A histidine stands on the mostly helical surface of our target, a DUF7674 domain-containing protein from Chitinophaga. Its ring can both pack against a neighbor and hydrogen bond, and it lies between a patch of greasy side chains and a pair of arginines. Facing it is a 68-residue minibinder.

The target sequence: MLPDSKISLLLGQQIQGLAVAMEQHNGRGKVSKVIHSFADYTSQMIRLGKTAEVKRCFTMAAVLYHNGSALLKNAIESVYVYALSPMLQCHTKNLLPATLRRIRTHHLQTAGV

The starting binder: SNRREELKEIRRIILKYLRKQIRAIKRKLRSSGPDSEESEELLEKLEELEEMIEFIQESREDEDDAAQ

The predicted pose of the binder on its target:
């Protein structure tokens, strides 16, 4: 299992555009704050149309979800996927791995049916 | 440095877990029908897990090359 204190190190190394933001957390930030920074970066890449980087971010989020504590899993569900879900167009939602797609589908079903 | 070694250990933990999940999925696939809804879901999960492994392994290879 990935320790919560190591999430910012991993994110900053696997996603180079996050390196500076993750260094500011320095393993001491709450999981939700670290994941919020990650969601902010991913949303910026979506707005800029950086499709390859968005796919890298989604793959990284799925890695965190599978390997994380219950707290990290909840942050991926309730912070990351929740924040990004309204931004997804046809082209960008096809980039979601199955893990994140199932979470998003559940959110959409509960938000307004 | 200490950061490089720490990152190697983190990646090792992640890969070990992802490979464990792949083995479990492969076992389930052997017992399910080839065209079942369960089989299709398992294959999708397997492909996703393999993509995650490739993503992590790419970073390891880059670091090993840089260390030379």
């Amino acid at each position: 299992m990935l320790p919560d204190s190591k999430i910012s190190l991993l994110l900053g190394q696997q996603i180079q555009g996050l390196a500076v933001a993750m260094e500011q957390h320095n393993g001491r930030g709450k999981v939700s704050k670290v994941i919020h920074s990650f969601a902010d970066y991913t949303s910026q890449m979506i707005r800029l149309g950086k499709t390859a980087e968005v796919k890298r971010c989604f793959t990284m989020a799925a890695v965190l979800y599978h390997n994380g504590s219950a707290l990290l899993k909840n942050a991926i569900e309730s912070v990351y996927v929740y924040a990004l879900s309204p931004m997804l167009q046809c082209h960008t939602k096809n980039l979601l791995p199955a893990t994140l797609r199932r979470i998003r589908t559940h959110h959409l079903q509960t938000a307004g049916v | 440095s200490n950061r490089r070694e720490e990152l190697k250990e983190i990646r090792r933990i992640i890969l070990k877990y992802l490979r464990k999940q792949i083995r479990a999925i492969k076992r389930k696939l052997r017992s399910s029908g080839p065209d079942s809804e369960e089989s299709e879901e398992l294959l999708e999960k397997l492909e996703e897990l393999e993509e995650m492994i490739e993503f992590i392994q790419e970073s390891r290879e880059d670091e090993d090359d840089a260390a030379q």

Every structure and binding outcome here comes from computation, and none has been measured.

The binder touches the target with two helices. The first lays Ile10 and Ile14 against the target's Leu10. The second brings Met52 up to that histidine, His66, sets Phe55 by the target's Thr59 and Met60, and reaches toward its Arg101 and Arg102. Each mutant is built on, and compared with, the best design so far, which we call the template. Substitutions are always in the binder.

Where glutamate 6 goes to tryptophan and serine 59 to asparagine, predicted affinity slips. Glu6 forms a salt bridge with the target's Lys6, whereas tryptophan can only rest against it. Asn59 keeps a hydrogen bond to the target's Gln14, now through that residue's backbone. The lost charge pair is a plausible cause, though the two substitutions are not tested separately.

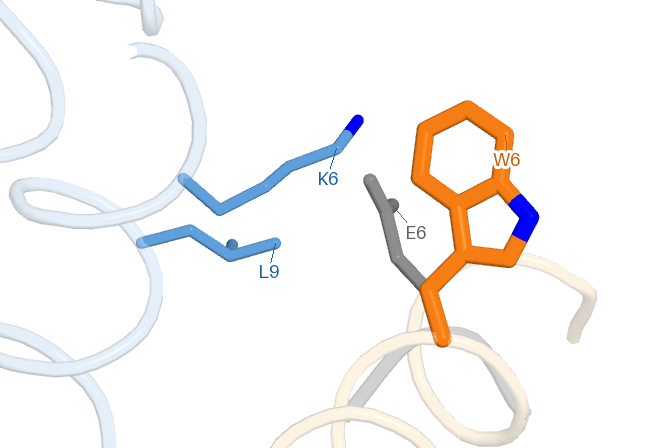
Glutamate 6 to tryptophan near the target's Lys6 and Leu9, with the old side chain gray, the new one orange and target residues blue. These views use one predicted model apiece and draw its polar contacts as dashes; a bond that most other predictions lack is treated as absent in the text.

The mutant with leucine 18 to phenylalanine and phenylalanine 55 to lysine is predicted to grip the target less tightly. Phe55 nestles among the target's Gln14, Arg56, Thr59 and Met60. Lysine gives up that packing and puts a positive charge near Arg56, which probably repels it. The binder shifts, and although Phe18 finds the target's Thr59 and Val63, Leu7 and Arg11 on the first helix lose their contacts.

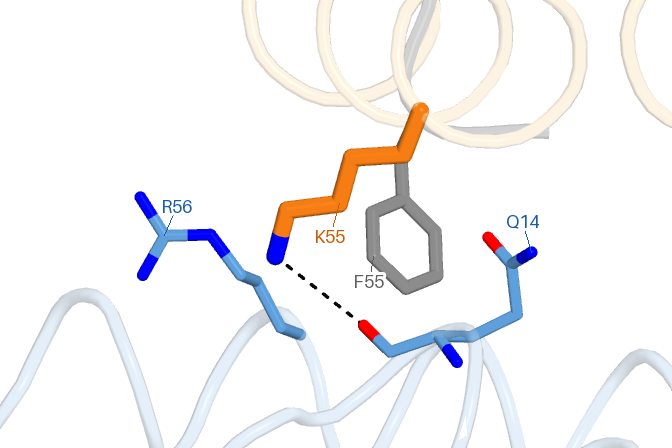
Phenylalanine 55 to lysine by the target's Gln14 and Arg56, with the old binder laid onto the new pose.

Incorporating glutamate 48 to tyrosine and glutamate 51 to arginine is expected to reduce affinity sharply. No reliable bound arrangement emerges, so we can only reason from what is removed. Glu51 hardly reaches the target, but Glu48 hydrogen bonds to the backbone of the target's Ala98 and Thr99 and to the Thr99 side chain. That makes Glu48 the likelier loss.

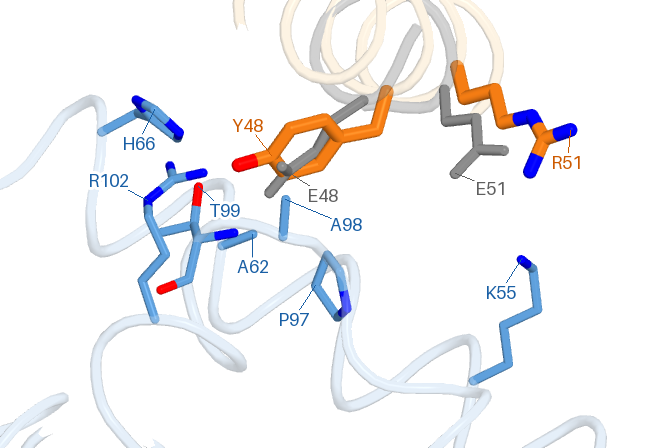
Glutamate 48 to tyrosine and glutamate 51 to arginine, laid onto the template's pose near the target's Lys55, His66, Ala98 and Thr99.

For this binder, isoleucine 13 to tyrosine with isoleucine 14 to methionine hinders predicted binding. Tyr13 still lies on the target's Met1 and adds a hydrogen bond to its backbone, while Met14 touches the target's Leu10, Val63 and Asn67 just as isoleucine does. These contacts leave the decline unexplained.

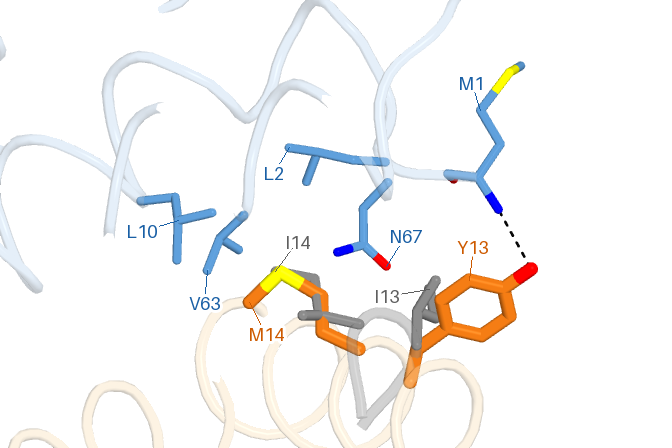
Isoleucine 13 to tyrosine and isoleucine 14 to methionine, with the target's Met1, Leu10, Val63 and Asn67.

Next, methionine 52 changes to tryptophan. The computed outcome is a steep decline. Met52 fits against the target's Ala62, Val63 and His66, and with tryptophan the binder finds no convincing placement. A rigid double ring may simply be too big for a spot that a flexible chain can occupy.

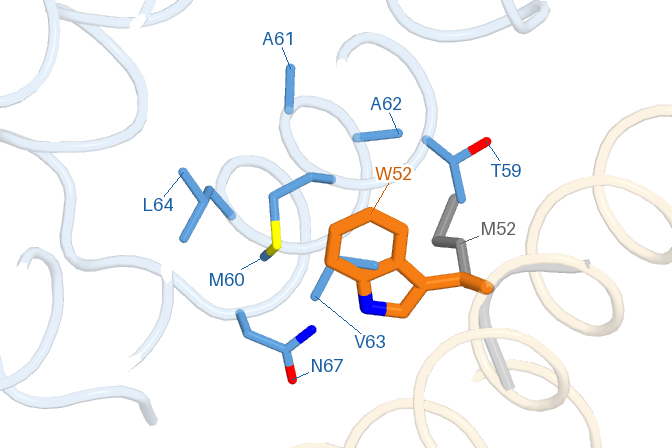
Methionine 52 to tryptophan, laid onto the template's pose beside the target's Ala62 and Val63.

Where isoleucine 10 becomes tyrosine and arginine 11 becomes leucine, modelled affinity falls a long way. Ile10 sits on the target's Lys6 and Leu10. Tyrosine keeps Lys6 but leaves Leu10 for Leu2 and Pro3, and Leu11 cannot make arginine's hydrogen bond to the target's Gln14. A hydrophobic contact and a polar one go together, so either could be responsible.

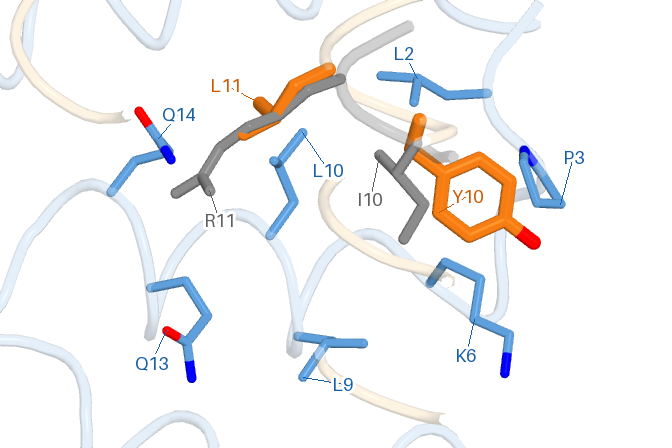
Isoleucine 10 to tyrosine and arginine 11 to leucine, with the target's Leu2, Pro3, Lys6, Leu10 and Gln14.

The glutamate 48 to glutamine form of the binder is predicted to hold the target far less tightly. Its position on the target becomes uncertain, even though glutamine is nearly the same shape. Backbone NH groups at the start of a helix, where the target's Ala98 and Thr99 sit, are classic partners for a carboxylate. A neutral amide is presumably a poor stand-in.

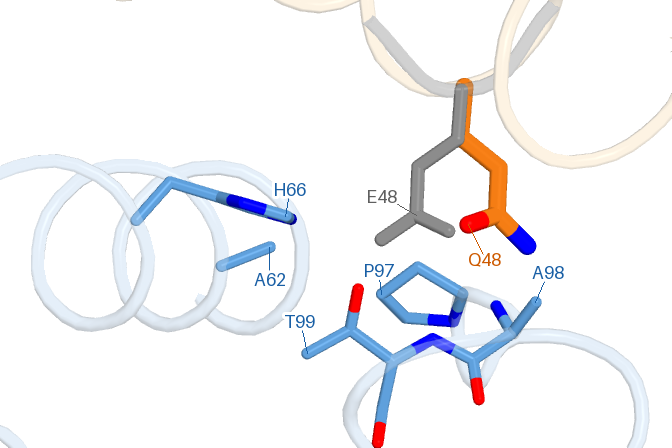
Glutamate 48 to glutamine, laid onto the template's pose by the target's Pro97, Ala98 and Thr99.

Incorporating glutamate 51 to aspartate is expected to leave affinity about where it is. Glu51 only grazes the target's Lys55 and Thr59, and the shorter aspartate still grazes Thr59. With the charge kept, there seems little to lose, and the template stays as it is.

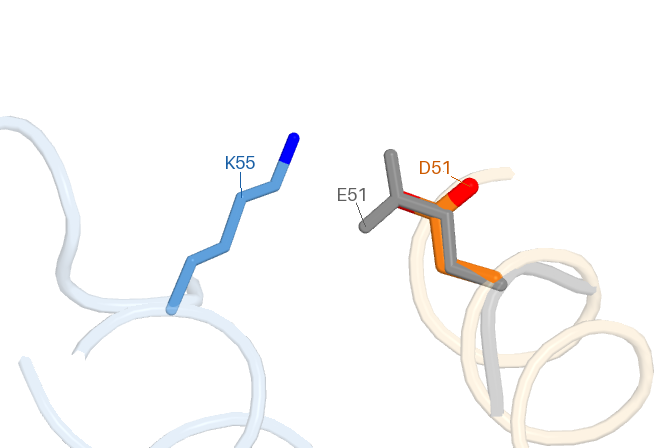
Glutamate 51 to aspartate near the target's Lys55.

For this binder, lysine 45 to aspartate helps predicted binding. Lys45, on the second helix, holds a positive charge close to the target's Arg102, and aspartate forms a salt bridge there instead. Turning repulsion into attraction is the natural explanation, and as a lone substitution it earns the credit. This mutant becomes the template.

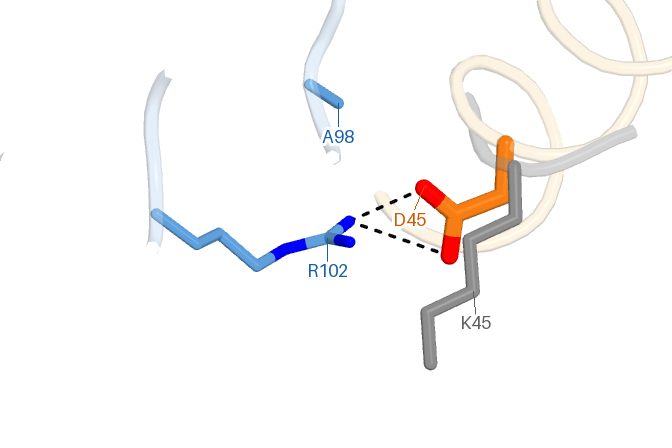
Lysine 45 to aspartate, with the target's Ala98 and Arg102.

Now phenylalanine 55 changes to tyrosine. The predicted result is a severe decline, with no dependable model of the complex. The only addition is a hydroxyl on the ring that packs among the target's Gln14, Arg56, Thr59 and Met60. That niche may have neither room nor a partner for a polar tip.

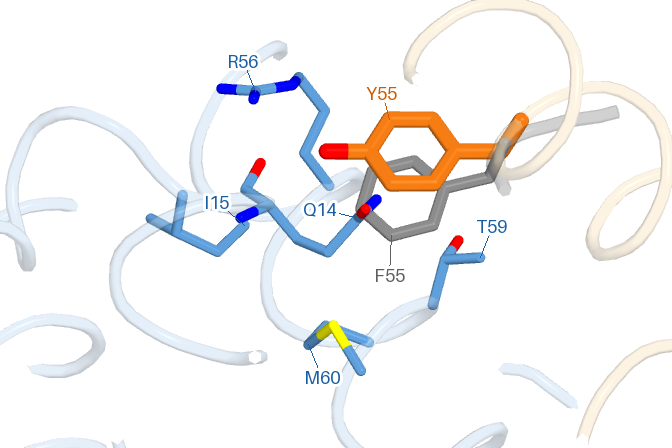
Phenylalanine 55 to tyrosine, laid onto the template's pose among the target's Gln14, Ile15, Arg56, Thr59 and Met60.

Where isoleucine 10 goes to phenylalanine and phenylalanine 55 to asparagine, computed affinity plunges. The binder has no trustworthy position from which to read new contacts. Ile10's fit on the target's Leu10 is altered just as the ring by the target's Met60 gives way to a small amide. The blame cannot be divided, though the result fits a preference for phenylalanine at 55.

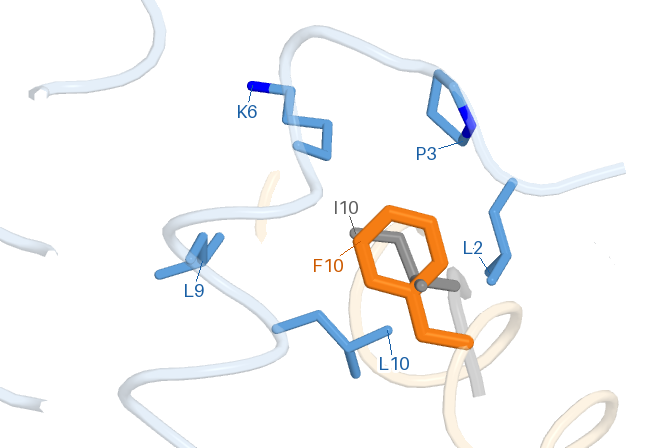
Isoleucine 10 to phenylalanine near the target's Leu2, Lys6 and Leu10.

The mutant combining isoleucine 10 to phenylalanine with glutamate 48 to glutamine is predicted to grip much more weakly. Gln48 still touches the target's Pro97 but makes none of glutamate's hydrogen bonds to Ala98 and Thr99. Phe10 loses the target's Leu10, as Tyr10 does, and so does the binder's Ile14. Gln48 is very costly even alone, so we cannot say how much the ring adds.

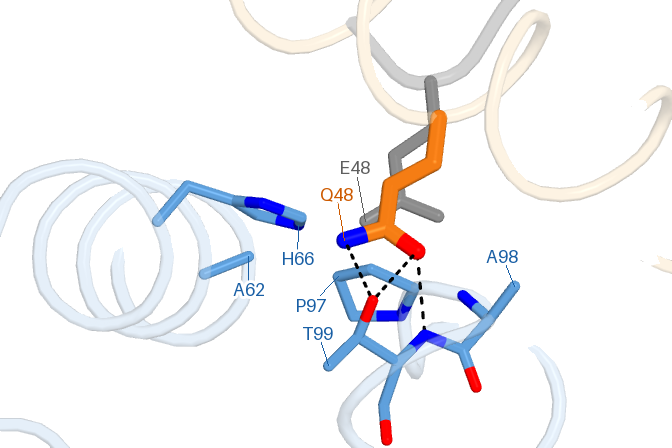
Glutamate 48 to glutamine, with the target's His66, Pro97, Ala98 and Thr99.

Incorporating leucine 49 to isoleucine should not appreciably alter modelled affinity. Leu49 merely brushes the target's His66, and isoleucine makes no lasting contact. So marginal a touch appears to count for little, and the template keeps its leucine.

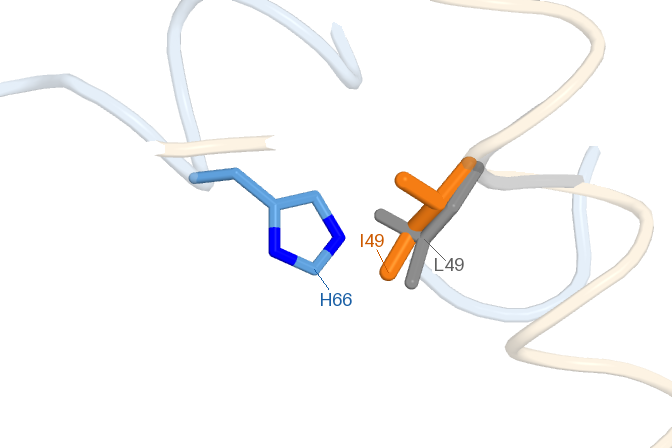
Leucine 49 to isoleucine beside the target's His66.

For this binder, leucine 7 to tyrosine with methionine 52 to tyrosine greatly hinders predicted binding. Tyr7 trades the target's Leu10 for Leu9. Tyr52 abandons the target's Ala62, Val63 and His66 for Thr59, Met60 and a hydrogen bond to Gln14, while the binder's Glu48 loses its bond to the Thr99 backbone. As with tryptophan, a large ring seems ill-suited to position 52, though Tyr7 may contribute.

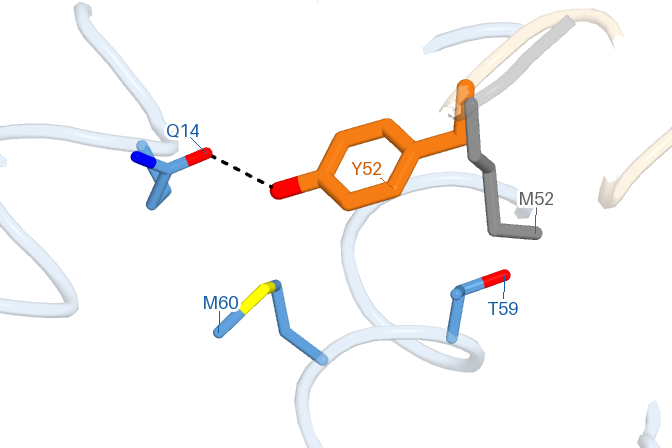
Methionine 52 to tyrosine by the target's Gln14, Thr59 and Met60, with the old binder laid onto the new pose.

Two changes are made together: arginine 11 to alanine and serine 59 to glycine. The computed outcome is essentially no change, and the template stands. Both original side chains hydrogen bond to the target's Gln14, and neither replacement does. Those bonds look dispensable, perhaps because water serves as well. In hindsight, this casts more suspicion on Tyr10 in the mutant that pairs it with Leu11.

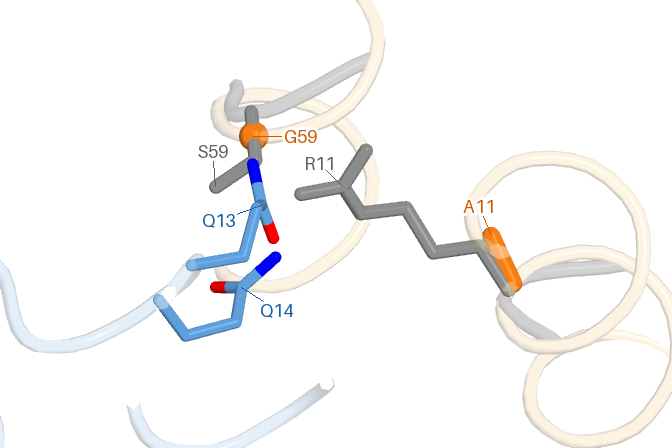
Arginine 11 to alanine and serine 59 to glycine, with the target's Gln13 and Gln14.

Where methionine 52 becomes asparagine and aspartate 62 becomes glutamate, predicted affinity climbs. Asn52 keeps only the packing on the target's Val63, and the binder's residue 62 has no stable contact in either form. Nearby, Glu48 gains a hydrogen bond to the target's His66, Gln21 bonds to the His66 backbone and Leu18 settles on Asn67, although some packing on Ala98 goes. A smaller residue at 52 may let its neighbors close in, but Glu62 cannot be ruled out. Both substitutions enter the template.

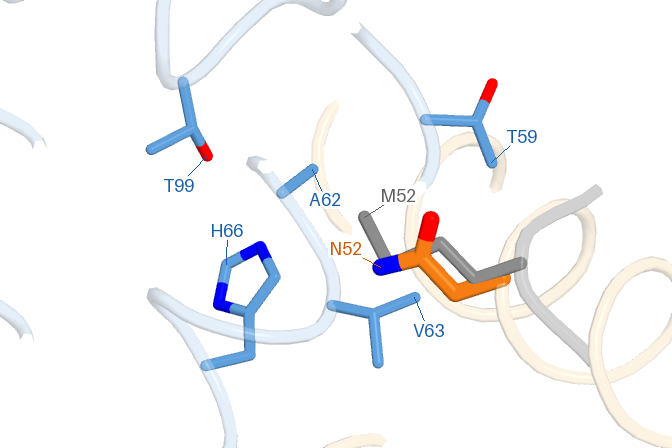
Methionine 52 to asparagine among the target's Ala62, Val63, His66 and Thr99.

The mutant with tyrosine 17 to asparagine and glutamate 41 to arginine is predicted to grip the target more tightly. Tyr17 leans on the target's His66 and Asn67, whereas asparagine hydrogen bonds to Asn67 and the His66 backbone, which seems to suit this polar edge. Arg41 packs on the target's Arg102, as glutamate does, and adds a backbone hydrogen bond despite the like charge. Either could drive the gain, and both are kept.

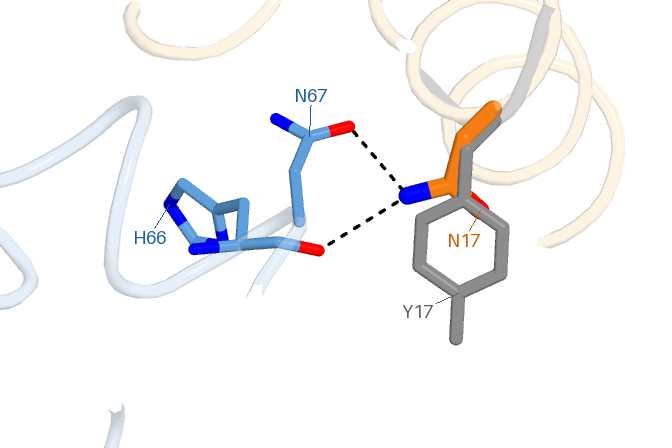
Tyrosine 17 to asparagine, with the target's His66 and Asn67.

That mutant is the best design overall. It carries Asn17, Arg41, Asp45, Asn52 and Glu62, has a confidently modelled interface, and is predicted to bind far better than the starting binder.

Its sequence: SNRREELKEIRRIILKNLRKQIRAIKRKLRSSGPDSEESERLLEDLEELEENIEFIQESREEEDDAAQ

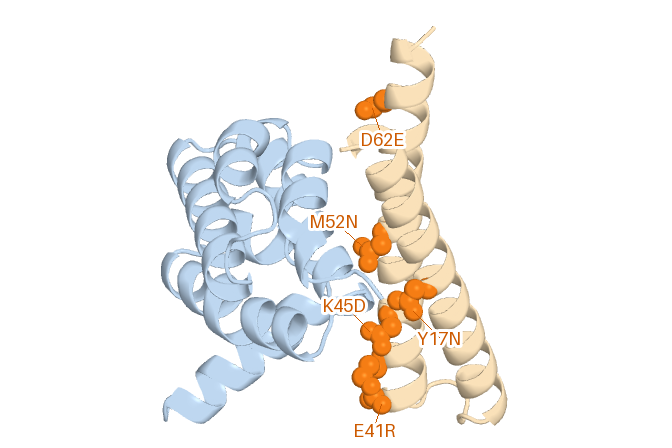
The final complex, with the target pale blue, the binder pale orange and the side chains that differ from the start as orange spheres.

So what does this target want? The predictions most clearly favor glutamate at binder position 48, bonded to the target's Ala98 and Thr99, and phenylalanine at 55, in the niche by Thr59 and Met60. Even their close relatives, glutamine and tyrosine, fare badly. An acid at 45 is favored opposite the target's Arg102, joining the binder's Glu44, which pairs with Arg101 and Arg102.

With less certainty, since the evidence comes from paired substitutions, the predictions favor isoleucines at 10 and 14 over the target's Leu10, glutamate at 6 for its Lys6, and small amides at 17 and 52 around its Val63, His66 and Asn67. Positions 49 and 51 tolerate conservative swaps, and the hydrogen bonds from 11 and 59 appear optional. They argue against large rings at 52 and probably at 10, and against lysine at 45 or 55, where it faces one of the target's arginines.